# Edits to a nanobody against Immunity protein 50

Target, Immunity protein 50: MTHLNLRNVIPRCFDRREFEQMDRPAIRHGDHVELACEAVDWVDRDIFPAVVRVVFTDAQGSAWSLVDKAPIFSTDLDSTSALPRPAAVRCVVEEFRAASDAASTPLVLVSTEPDKVAAEDGTSLFLVSLDLLRPSAAR

Starting nanobody (VHH), numbered sequentially rather than by an antibody scheme: EVQLVESGGGLVQPGGSLTLSCAASGFTFSDYIMAWYRQAPGKKRELVAFILTDGDADYMDSVKGRFTISRDNAKNSVYLQMNSLRAEDTAVYYCAADEGSLFNYSWGQGTLVTVSS

A model of the two together, with the target as the first chain:
């Protein structure tokens, strides 16, 4: 199994210690996380490195598309890989927003600035559900 | 202001080796993806190798196994070790710092590598 599978393996509750702390005010400005996304299209596979589109849906239901060099989104993604497939983008936490009630999933404001990734309109700050985030080492 | 200064280019025979260096200043070097591009006469500038902030690297197919990119964040420097050089490697080599927005780079002035008998 590759390192990418860590997002899917959680002791007791997905990576329980990290998620448990993400359900609480343990998530802080500056924490490094991975935002789960899906690689869906090759934008240009005839250049090196190949350019890929990844997508995710934010907490407000808006769909976002990030286009960048494939290694930014996955170490296992090369120009011959079949799509769609899971990917991630490295982010830094700007703000943790506790849920407005206990039944709601907490929201997290994340920035894709560390790897200099942005949406096609230039947006690099996203409010996402905690469910889309995995802990990460700084890159 | 971002400054990138390449060195180490020169004339070498086929099969020889060179090490290119790039000294960086004017930015937080450890936060930047770094790359080497090259441009042969009459050809488009092409990416040769790049190195992520965590040290992971990748290479164009024709140089895999012969070239190695590395970085030394303490010295704000990136290197390209070129072994088993071929005539087709003759080019001006450019150091580049990835400014984001897909292939938007700050560039050095380049260093010439000539591989000839």
């Amino acid at each position: 199994m590759t390192h990418l599978n860590l997002r899917n393996v959680i002791p007791r509750c997905f990576d329980r210690r990290e998620f448990e702390q993400m359900d609480r005010p343990a998530i802080r400005h500056g924490d490094h996380v991975e935002l789960a996304c899906e690689a869906v299209d090759w934008v240009d596979r005839d250049i090196f490195p190949a350019v890929v589109r990844v997508v995710f849906t934010d907490a407000q239901g808006s769909a976002w598309s990030l286009v960048d060099k494939a290694p930014i989104f996955s170490t296992d993604l090369d120009s011959t890989s079949a799509l769609p497939r899971p990917a991630a983008v490295r982010c830094v936490v700007e703000e943790f927003r506790a849920a407005s009630d206990a039944a709601s999933t907490p929201l997290v404001l994340v920035s894709t600035e560390p790897d200099k990734v942005a949406a096609e309109d230039g947006t690099s700050l996203f409010l996402v559900s905690l469910d889309l985030l995995r802990p990460s080492a700084a890159r | 202001e971002v400054q990138l200064v390449e060195s180490g280019g020169g004339l070498v025979q086929p099969g020889g080796s060179l090490t290119l260096s790039c000294a960086a200043s004017g930015f937080t070097f450890s936060d930047y993806i770094m790359a080497w591009y090259r441009q042969a006469p009459g050809k488009k500038r092409e990416l040769v190798a790049f190195i992520l902030t965590d040290g992971d690297a990748d290479y164009m197919d024709s140089v895999k196994g012969r070239f190695t990119i590395s970085r030394d964040n303490a010295k704000n420097s990136v290197y390209l070790q070129m072994n088993s050089l071929r005539a087709e490697d003759t080019a001006v080599y450019y150091c580049a710092a990835d400014e984001g927005s897909l292939f938007n780079y700050s560039w050095g002035q380049g260093t010439l590598v000539t591989v000839s008998s």

All structures and effects on binding described here were inferred by computation, and none was measured.

## Thr53→Ser and Asp58→Gln

Both edits lay in the binder's CDR2. Thr53 only grazed target Arg90, Asp115 and Arg139, while Asp58 rested against target Phe48.

Predicted affinity rose, and this variant became the working design. Ser53 hydrogen-bonded to target Asp115, Gln58 lay against target Pro71, and the binder's unedited Asp56 gained contact with target Thr75. The smaller serine may have aimed its hydroxyl more easily, and a neutral amide may have suited the nonpolar patch better than a carboxylate. Neither edit could be credited alone.

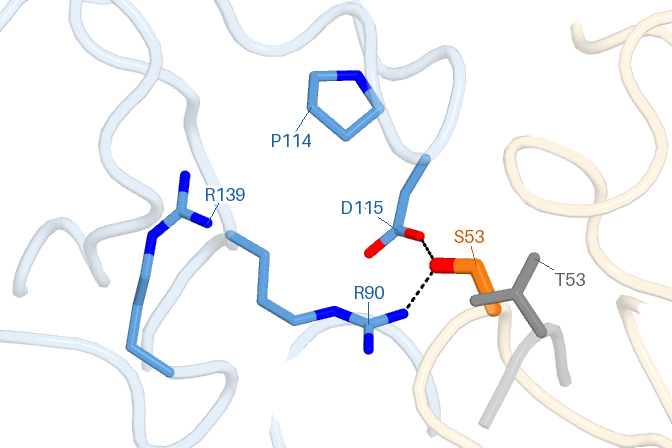
Thr53→Ser, with the old side chain in gray, the new one in orange, and target Arg90, Pro114, Asp115 and Arg139 in blue. Dashes in these pictures mark polar contacts in a single prediction; the text follows the consensus of the predictions, so the two can differ.

## Ser53→Thr and Asn104→Gly

This variant restored threonine in place of the serine bonded to target Asp115. It also removed the side chain of CDR3 Asn104, which had no consistent contact with the target.

The predicted loss was large, and the complex could not be modelled reliably. Threonine had been compatible with the starting interface, so a disturbed hydrogen bond seemed an incomplete explanation. Glycine may also have loosened CDR3.

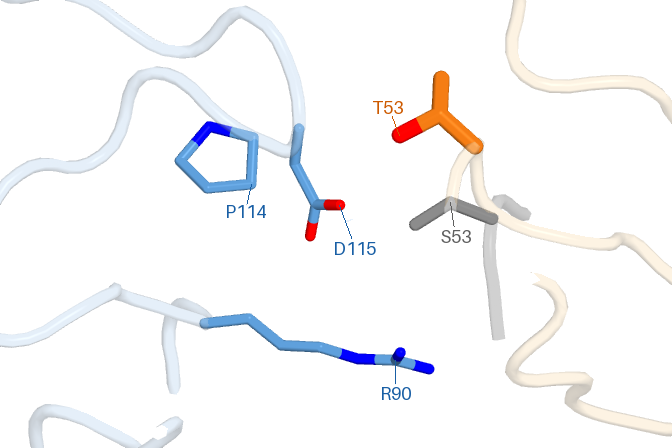
Ser53→Thr beside target Arg90, Pro114 and Asp115.

## Leu52→Ala

In CDR2, Leu52 sat against target Ile72 and Arg90. The edit shortened its side chain to a methyl group.

The variant ranked far worse than the working design and had no dependable placement on the target. Alanine was probably too short to cover the nonpolar surface that leucine had buried.

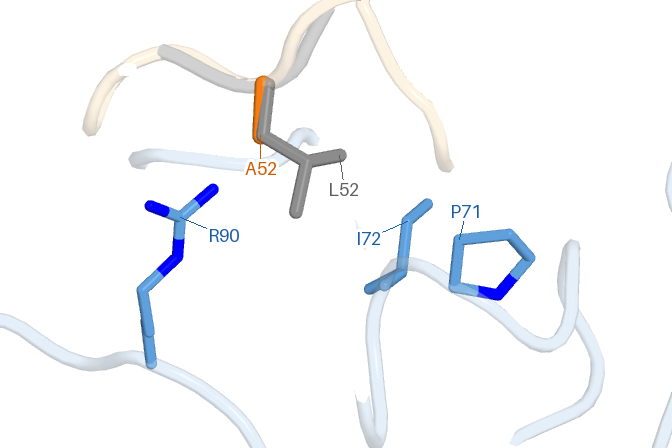
Leu52→Ala overlaid on the working design's pose, with target Pro71, Ile72 and Arg90.

## Gln58→Ser and Gly100→Gln

Gln58 in CDR2 lay against target Pro71, and Gly100 in CDR3 just brushed target Lys116. One edit shortened a side chain and the other introduced one.

Predicted affinity fell sharply, and the model was too uncertain to show new contacts. Serine may have fallen short of the proline, or CDR3 may have needed the small size and backbone freedom of glycine.

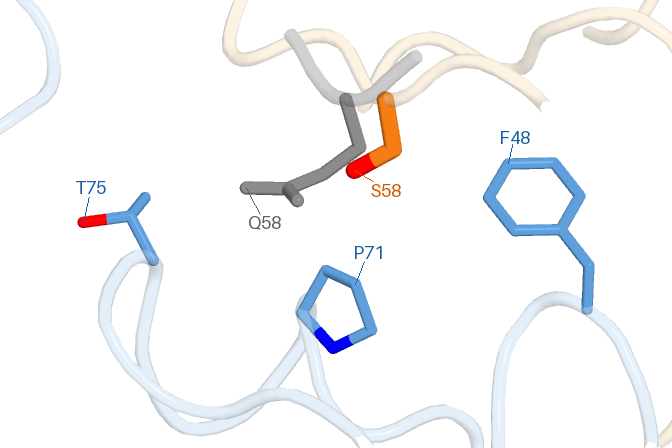
Gln58→Ser near target Phe48, Pro71 and Thr75.

## Gln58→Tyr and Tyr105→Glu

An aromatic ring replaced binder Gln58, the neighbour of target Pro71. In CDR3, an acid replaced Tyr105, which had only light contact with target Lys69.

This variant scored far below the working design. No reliable bound arrangement emerged, so there was no evidence of a salt bridge between the glutamate and the lysine. This pair alone did not reveal which edit was responsible.

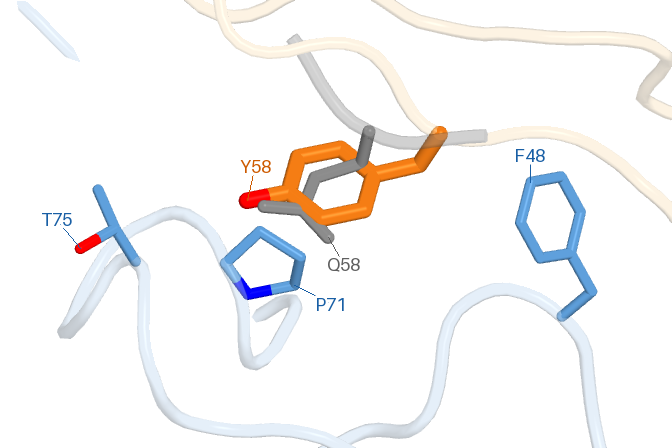
Gln58→Tyr with target Phe48, Pro71 and Thr75.

## Tyr32→Glu and Ser101→Tyr

Both binder positions bordered target Lys116: Tyr32 in CDR1 leaned on it, and Ser101 in CDR3 scarcely reached it.

The result was a predicted loss, and the edits were dropped. Even so, Glu32 formed a salt bridge with target Lys116, while Tyr101 made a backbone-to-backbone hydrogen bond with that lysine and touched target Ala118. These contacts did not explain the outcome. Possibly the salt bridge repaid too little of the cost of stripping water from its charges to replace a ring lying against the lysine.

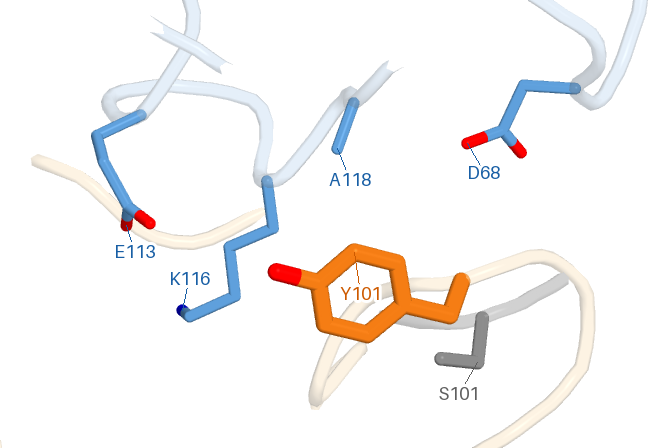
Ser101→Tyr among target Asp68, Glu113, Lys116 and Ala118.

## Asp31→Gly and Gly100→Arg

Asp31 in CDR1 was in marginal contact with target Pro114, as was Gly100 in CDR3 with target Lys116.

Predicted affinity decreased greatly, leaving no trustworthy model of the complex. Arginine may have crowded the loop or been repelled by the lysine, and glycine may have made CDR1 more flexible. Like the earlier glutamine at binder position 100, the arginine came with a second edit, so a need for Gly100 was plausible but unproven.

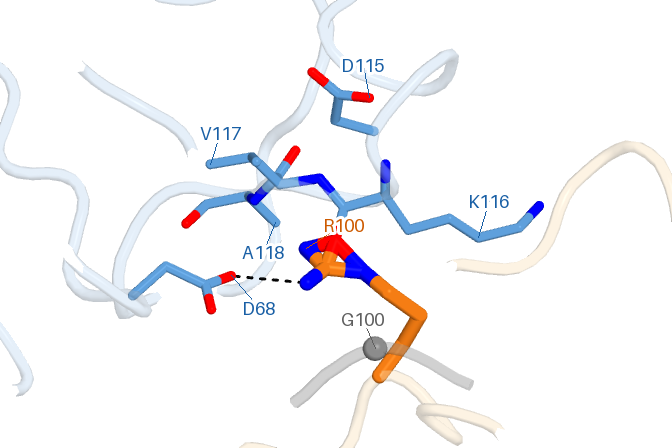
Gly100→Arg with target Asp68, Asp115, Lys116, Val117 and Ala118.

## Leu52→Ile

Binder Leu52, in contact with target Ile72 and Arg90, was exchanged for an isomer that branches closer to the backbone.

The variant ranked worse. Ile52 still met target Arg90 but no longer lay against target Ile72. Together with the alanine result, this suggested that the site needed leucine's shape and reach as well as its nonpolar character.

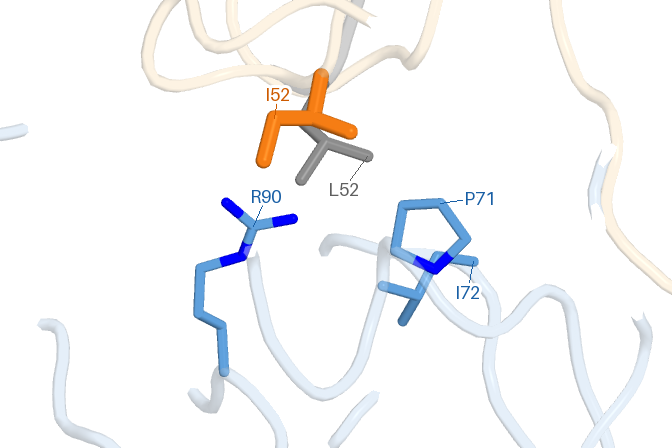
Leu52→Ile next to target Pro71, Ile72 and Arg90.

## Gln58→Tyr

Here tyrosine replaced binder Gln58, which rested on target Pro71, with no accompanying edit.

Predicted affinity was essentially unchanged, and the working design kept glutamine. Tyr58 maintained the proline contact, although binder Asp56 lost its contact with target Thr75. Either side chain apparently covered the proline adequately, which pointed to Tyr105→Glu as the likelier cause of the loss when the two edits were paired.

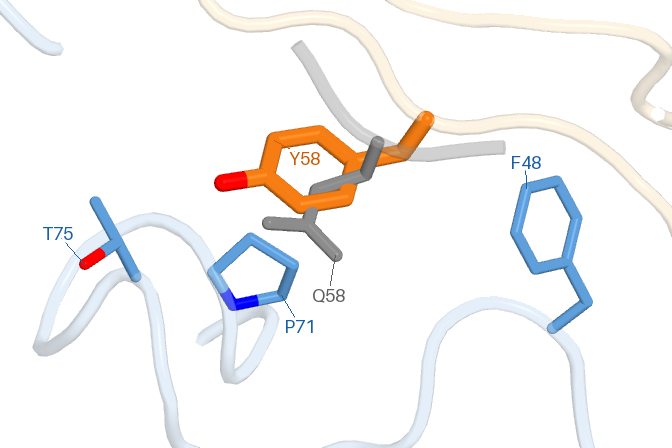
Gln58→Tyr alongside target Phe48, Pro71 and Thr75.

## Asp54→Ser and Leu102→Gln

Asp54 in CDR2 lay against target Arg90 and formed a salt bridge with it. Leu102 in CDR3 contacted target Val51 and Asp68 and made a backbone hydrogen bond to target Lys69.

The pair brought a predicted gain, and both edits entered the working design. Ser54 merely skimmed target Arg139. Gln102 retained the Asp68 contact and the bond to Lys69, and now met target Val67 instead of Val51. The contacts offered no clear reason for a gain, since a salt bridge had disappeared. That bridge may have been worth little, or glutamine may have been a better neighbour for the target's aspartate.

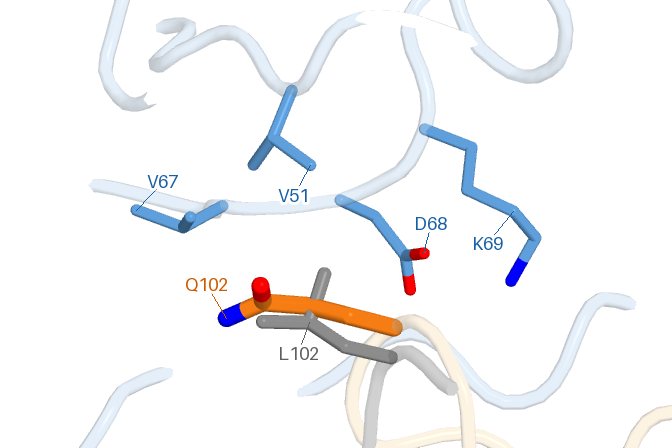
Leu102→Gln with target Val51, Val67, Asp68 and Lys69.

## Glu99→Tyr and Gln102→Leu

Both edits were in CDR3. Glu99 lightly touched target Lys116, while Gln102 sat against target Val67 and Asp68, with a backbone hydrogen bond to Lys69.

Predicted affinity fell steeply, and the binder could not be placed with confidence. Because earlier working designs had accommodated Leu102, suspicion fell mainly on Glu99→Tyr, which added bulk and removed a negative charge near the target's Lys116. That edit was not tested alone.

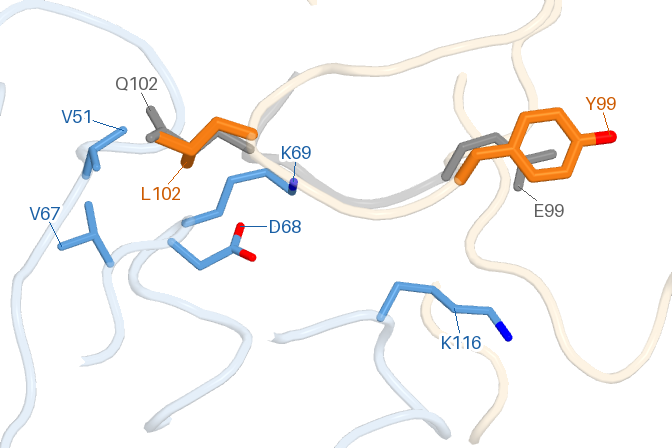
Gln102→Leu and Glu99→Tyr with target Val51, Val67, Asp68, Lys69 and Lys116.

## Tyr32→Asp and Ser53→Thr

Tyr32 in CDR1 rested on target Lys116. Ser53 in CDR2 was, in this working design, hydrogen-bonded to target Arg90.

The variant ranked far worse, and its interface could not be defined. Both edits echoed earlier losses, one putting an acid at binder position 32 and the other restoring threonine at 53. Lost ring packing and a poorly oriented hydroxyl could each have contributed.

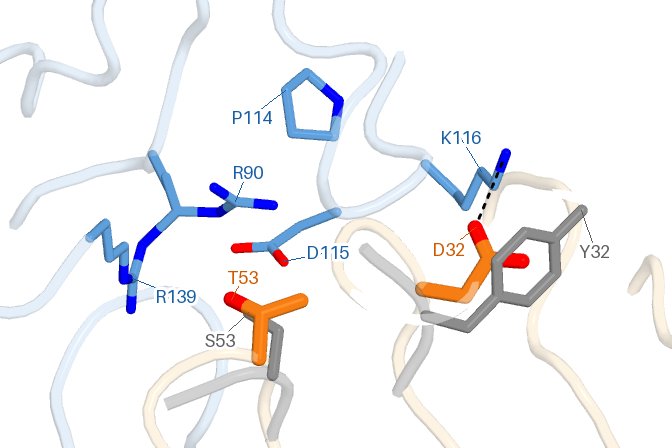
Ser53→Thr and Tyr32→Asp near target Arg90, Pro114, Asp115, Lys116 and Arg139.

## Leu52→Ser

Binder Leu52 now lay against target Pro71 and Ile72. This edit substituted a small, polar side chain.

A large predicted loss followed, with no credible bound geometry. Serine probably lacked both the reach and the hydrocarbon surface to cover this patch, consistent with the preference for leucine over alanine and isoleucine.

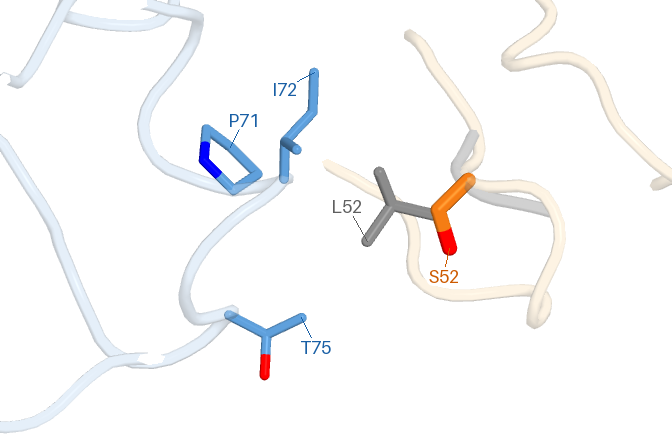
Leu52→Ser superimposed on the working design's pose, with target Pro71, Ile72 and Thr75.

## Tyr32→Gly and Asp56→Glu

The first edit removed the CDR1 ring that leaned on target Lys116. The second lengthened the CDR2 acid that sat against target Thr75.

The variant scored far below the working design. Gly32 made no lasting contact, and Glu56 only grazed target Thr75 and Arg139. Elsewhere, binder Phe50 gained contact with target Pro49 and binder Ser53 bonded to target Asp115, while binder Met60 came away from target Phe48. Every replacement of Tyr32 had accompanied a loss, suggesting that its ring mattered, though a second edit was always present.

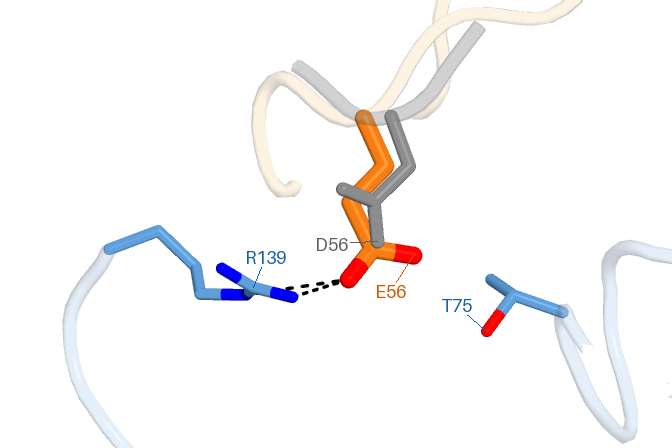
Asp56→Glu beside target Thr75 and Arg139.

## Tyr105→Glu

Tyr105 in CDR3, which just brushed target Lys69, was this time changed to glutamate on its own.

Predicted affinity decreased sharply, and no reliable complex was obtained. This edit was therefore sufficient for a large loss, which so faint a contact did not explain. The ring may have supported the shape of CDR3. Alternatively, the added acid may have disturbed binder Asp98, the salt-bridge partner of target Lys69.

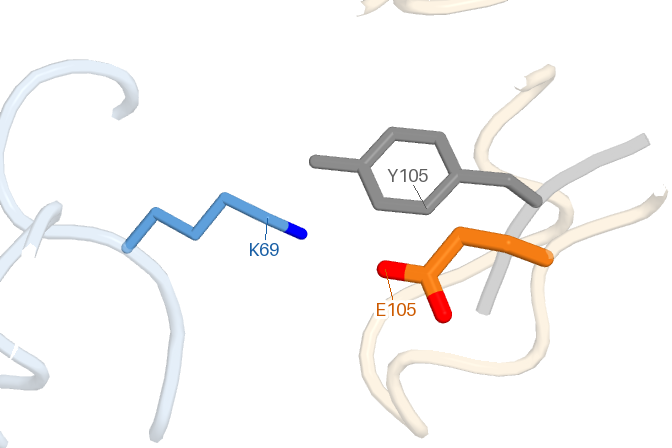
Tyr105→Glu and target Lys69.

## Phe103→Ile

Phe103 in CDR3 nestled among target Ile47, Pro49, Val51 and Lys69. Isoleucine kept the position nonpolar but was smaller and branched.

The variant ranked far worse, with its position on the target unresolved. A broad, flat ring probably spanned this largely hydrophobic surface in a way that isoleucine could not.

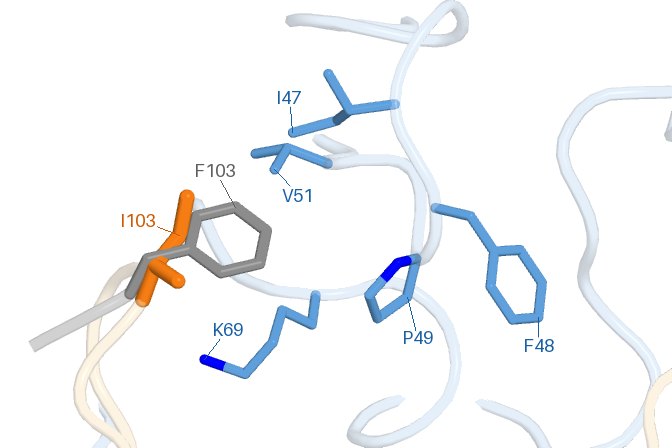
Phe103→Ile among target Ile47, Phe48, Pro49, Val51 and Lys69.

## Asp31→Tyr

In the working design, Asp31 of CDR1 made a backbone hydrogen bond to target Arg90. The edit exchanged its short acidic side chain for a large aromatic one.

Predicted affinity increased, and the edit was kept. Tyr31 lay against target Val92, Glu113 and Pro114 and formed a backbone-to-backbone hydrogen bond with target Asp115. Binder Phe50 gained contacts with target Phe48 and Pro49, and binder Ser53 gained a backbone hydrogen bond to target Asp115. Meanwhile, binder Leu47 lost contact with target Pro49, and binder Gln102 lost its bond to target Lys69. Tyrosine likely helped by covering more surface and removing a negative charge near the target's acidic Glu113 and Asp115.

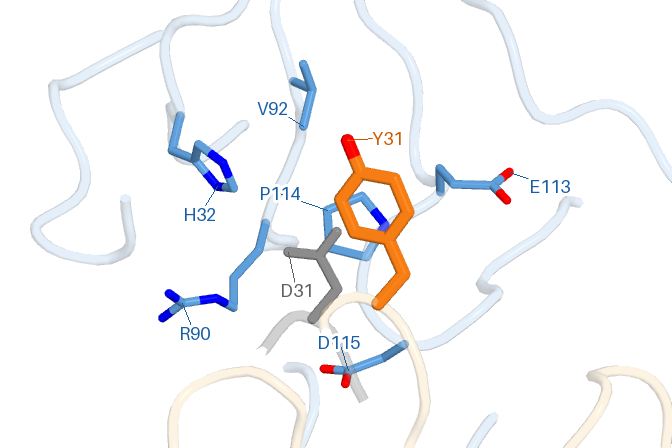
Asp31→Tyr with target His32, Arg90, Val92, Glu113, Pro114 and Asp115.

## Asp31→Tyr, Thr53→Ser, Asp54→Ser, Asp58→Gln and Leu102→Gln together

The best design carried these five edits and ranked far better than the starting nanobody. Its interface was predicted with confidence.

Final sequence: EVQLVESGGGLVQPGGSLTLSCAASGFTFSYYIMAWYRQAPGKKRELVAFILSSGDAQYMDSVKGRFTISRDNAKNSVYLQMNSLRAEDTAVYYCAADEGSQFNYSWGQGTLVTVSS

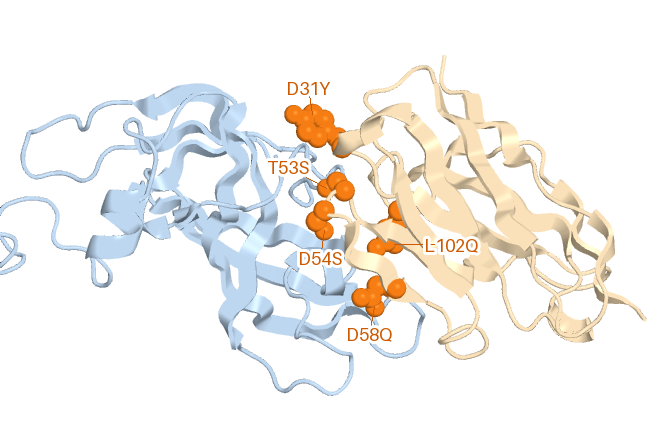
The whole final complex, with the target in pale blue, the binder in pale orange, and side chains that differ from the start as orange spheres.

The predictions favored a binder that covered the target's nonpolar surface around Phe48, Pro49, Pro71 and Ile72. Binder Leu47, Phe50 and Met60 gathered on target Phe48, while binder Ile33 and Leu52 met target Ile72. Binder Asp98 added a salt bridge to target Lys69. Of these positions only 52 was varied, and leucine scored above every replacement. Binder position 58 accepted either glutamine or tyrosine against target Pro71.

Along the target loop from Glu113 to Lys116, the predictions favored aromatic rings over acids at binder position 31 and, less certainly, at 32, together with a small hydrogen-bonding serine at 53. Neutral, polar Ser54 and Gln102 were favored as a pair. In CDR3, the predictions favored keeping the rings of Phe103 and Tyr105, although neither was among the final model's main contacts.

The edits to avoid, by these predictions, were those that shrank or reshaped binder Leu52 or took the ring from Phe103 or Tyr105. Paired edits also argued for caution at binder Tyr32, Glu99, Gly100 and Asn104. Placing an acid beside a target lysine never brought a predicted gain, and having little contact with the target did not make a CDR3 residue safe to replace.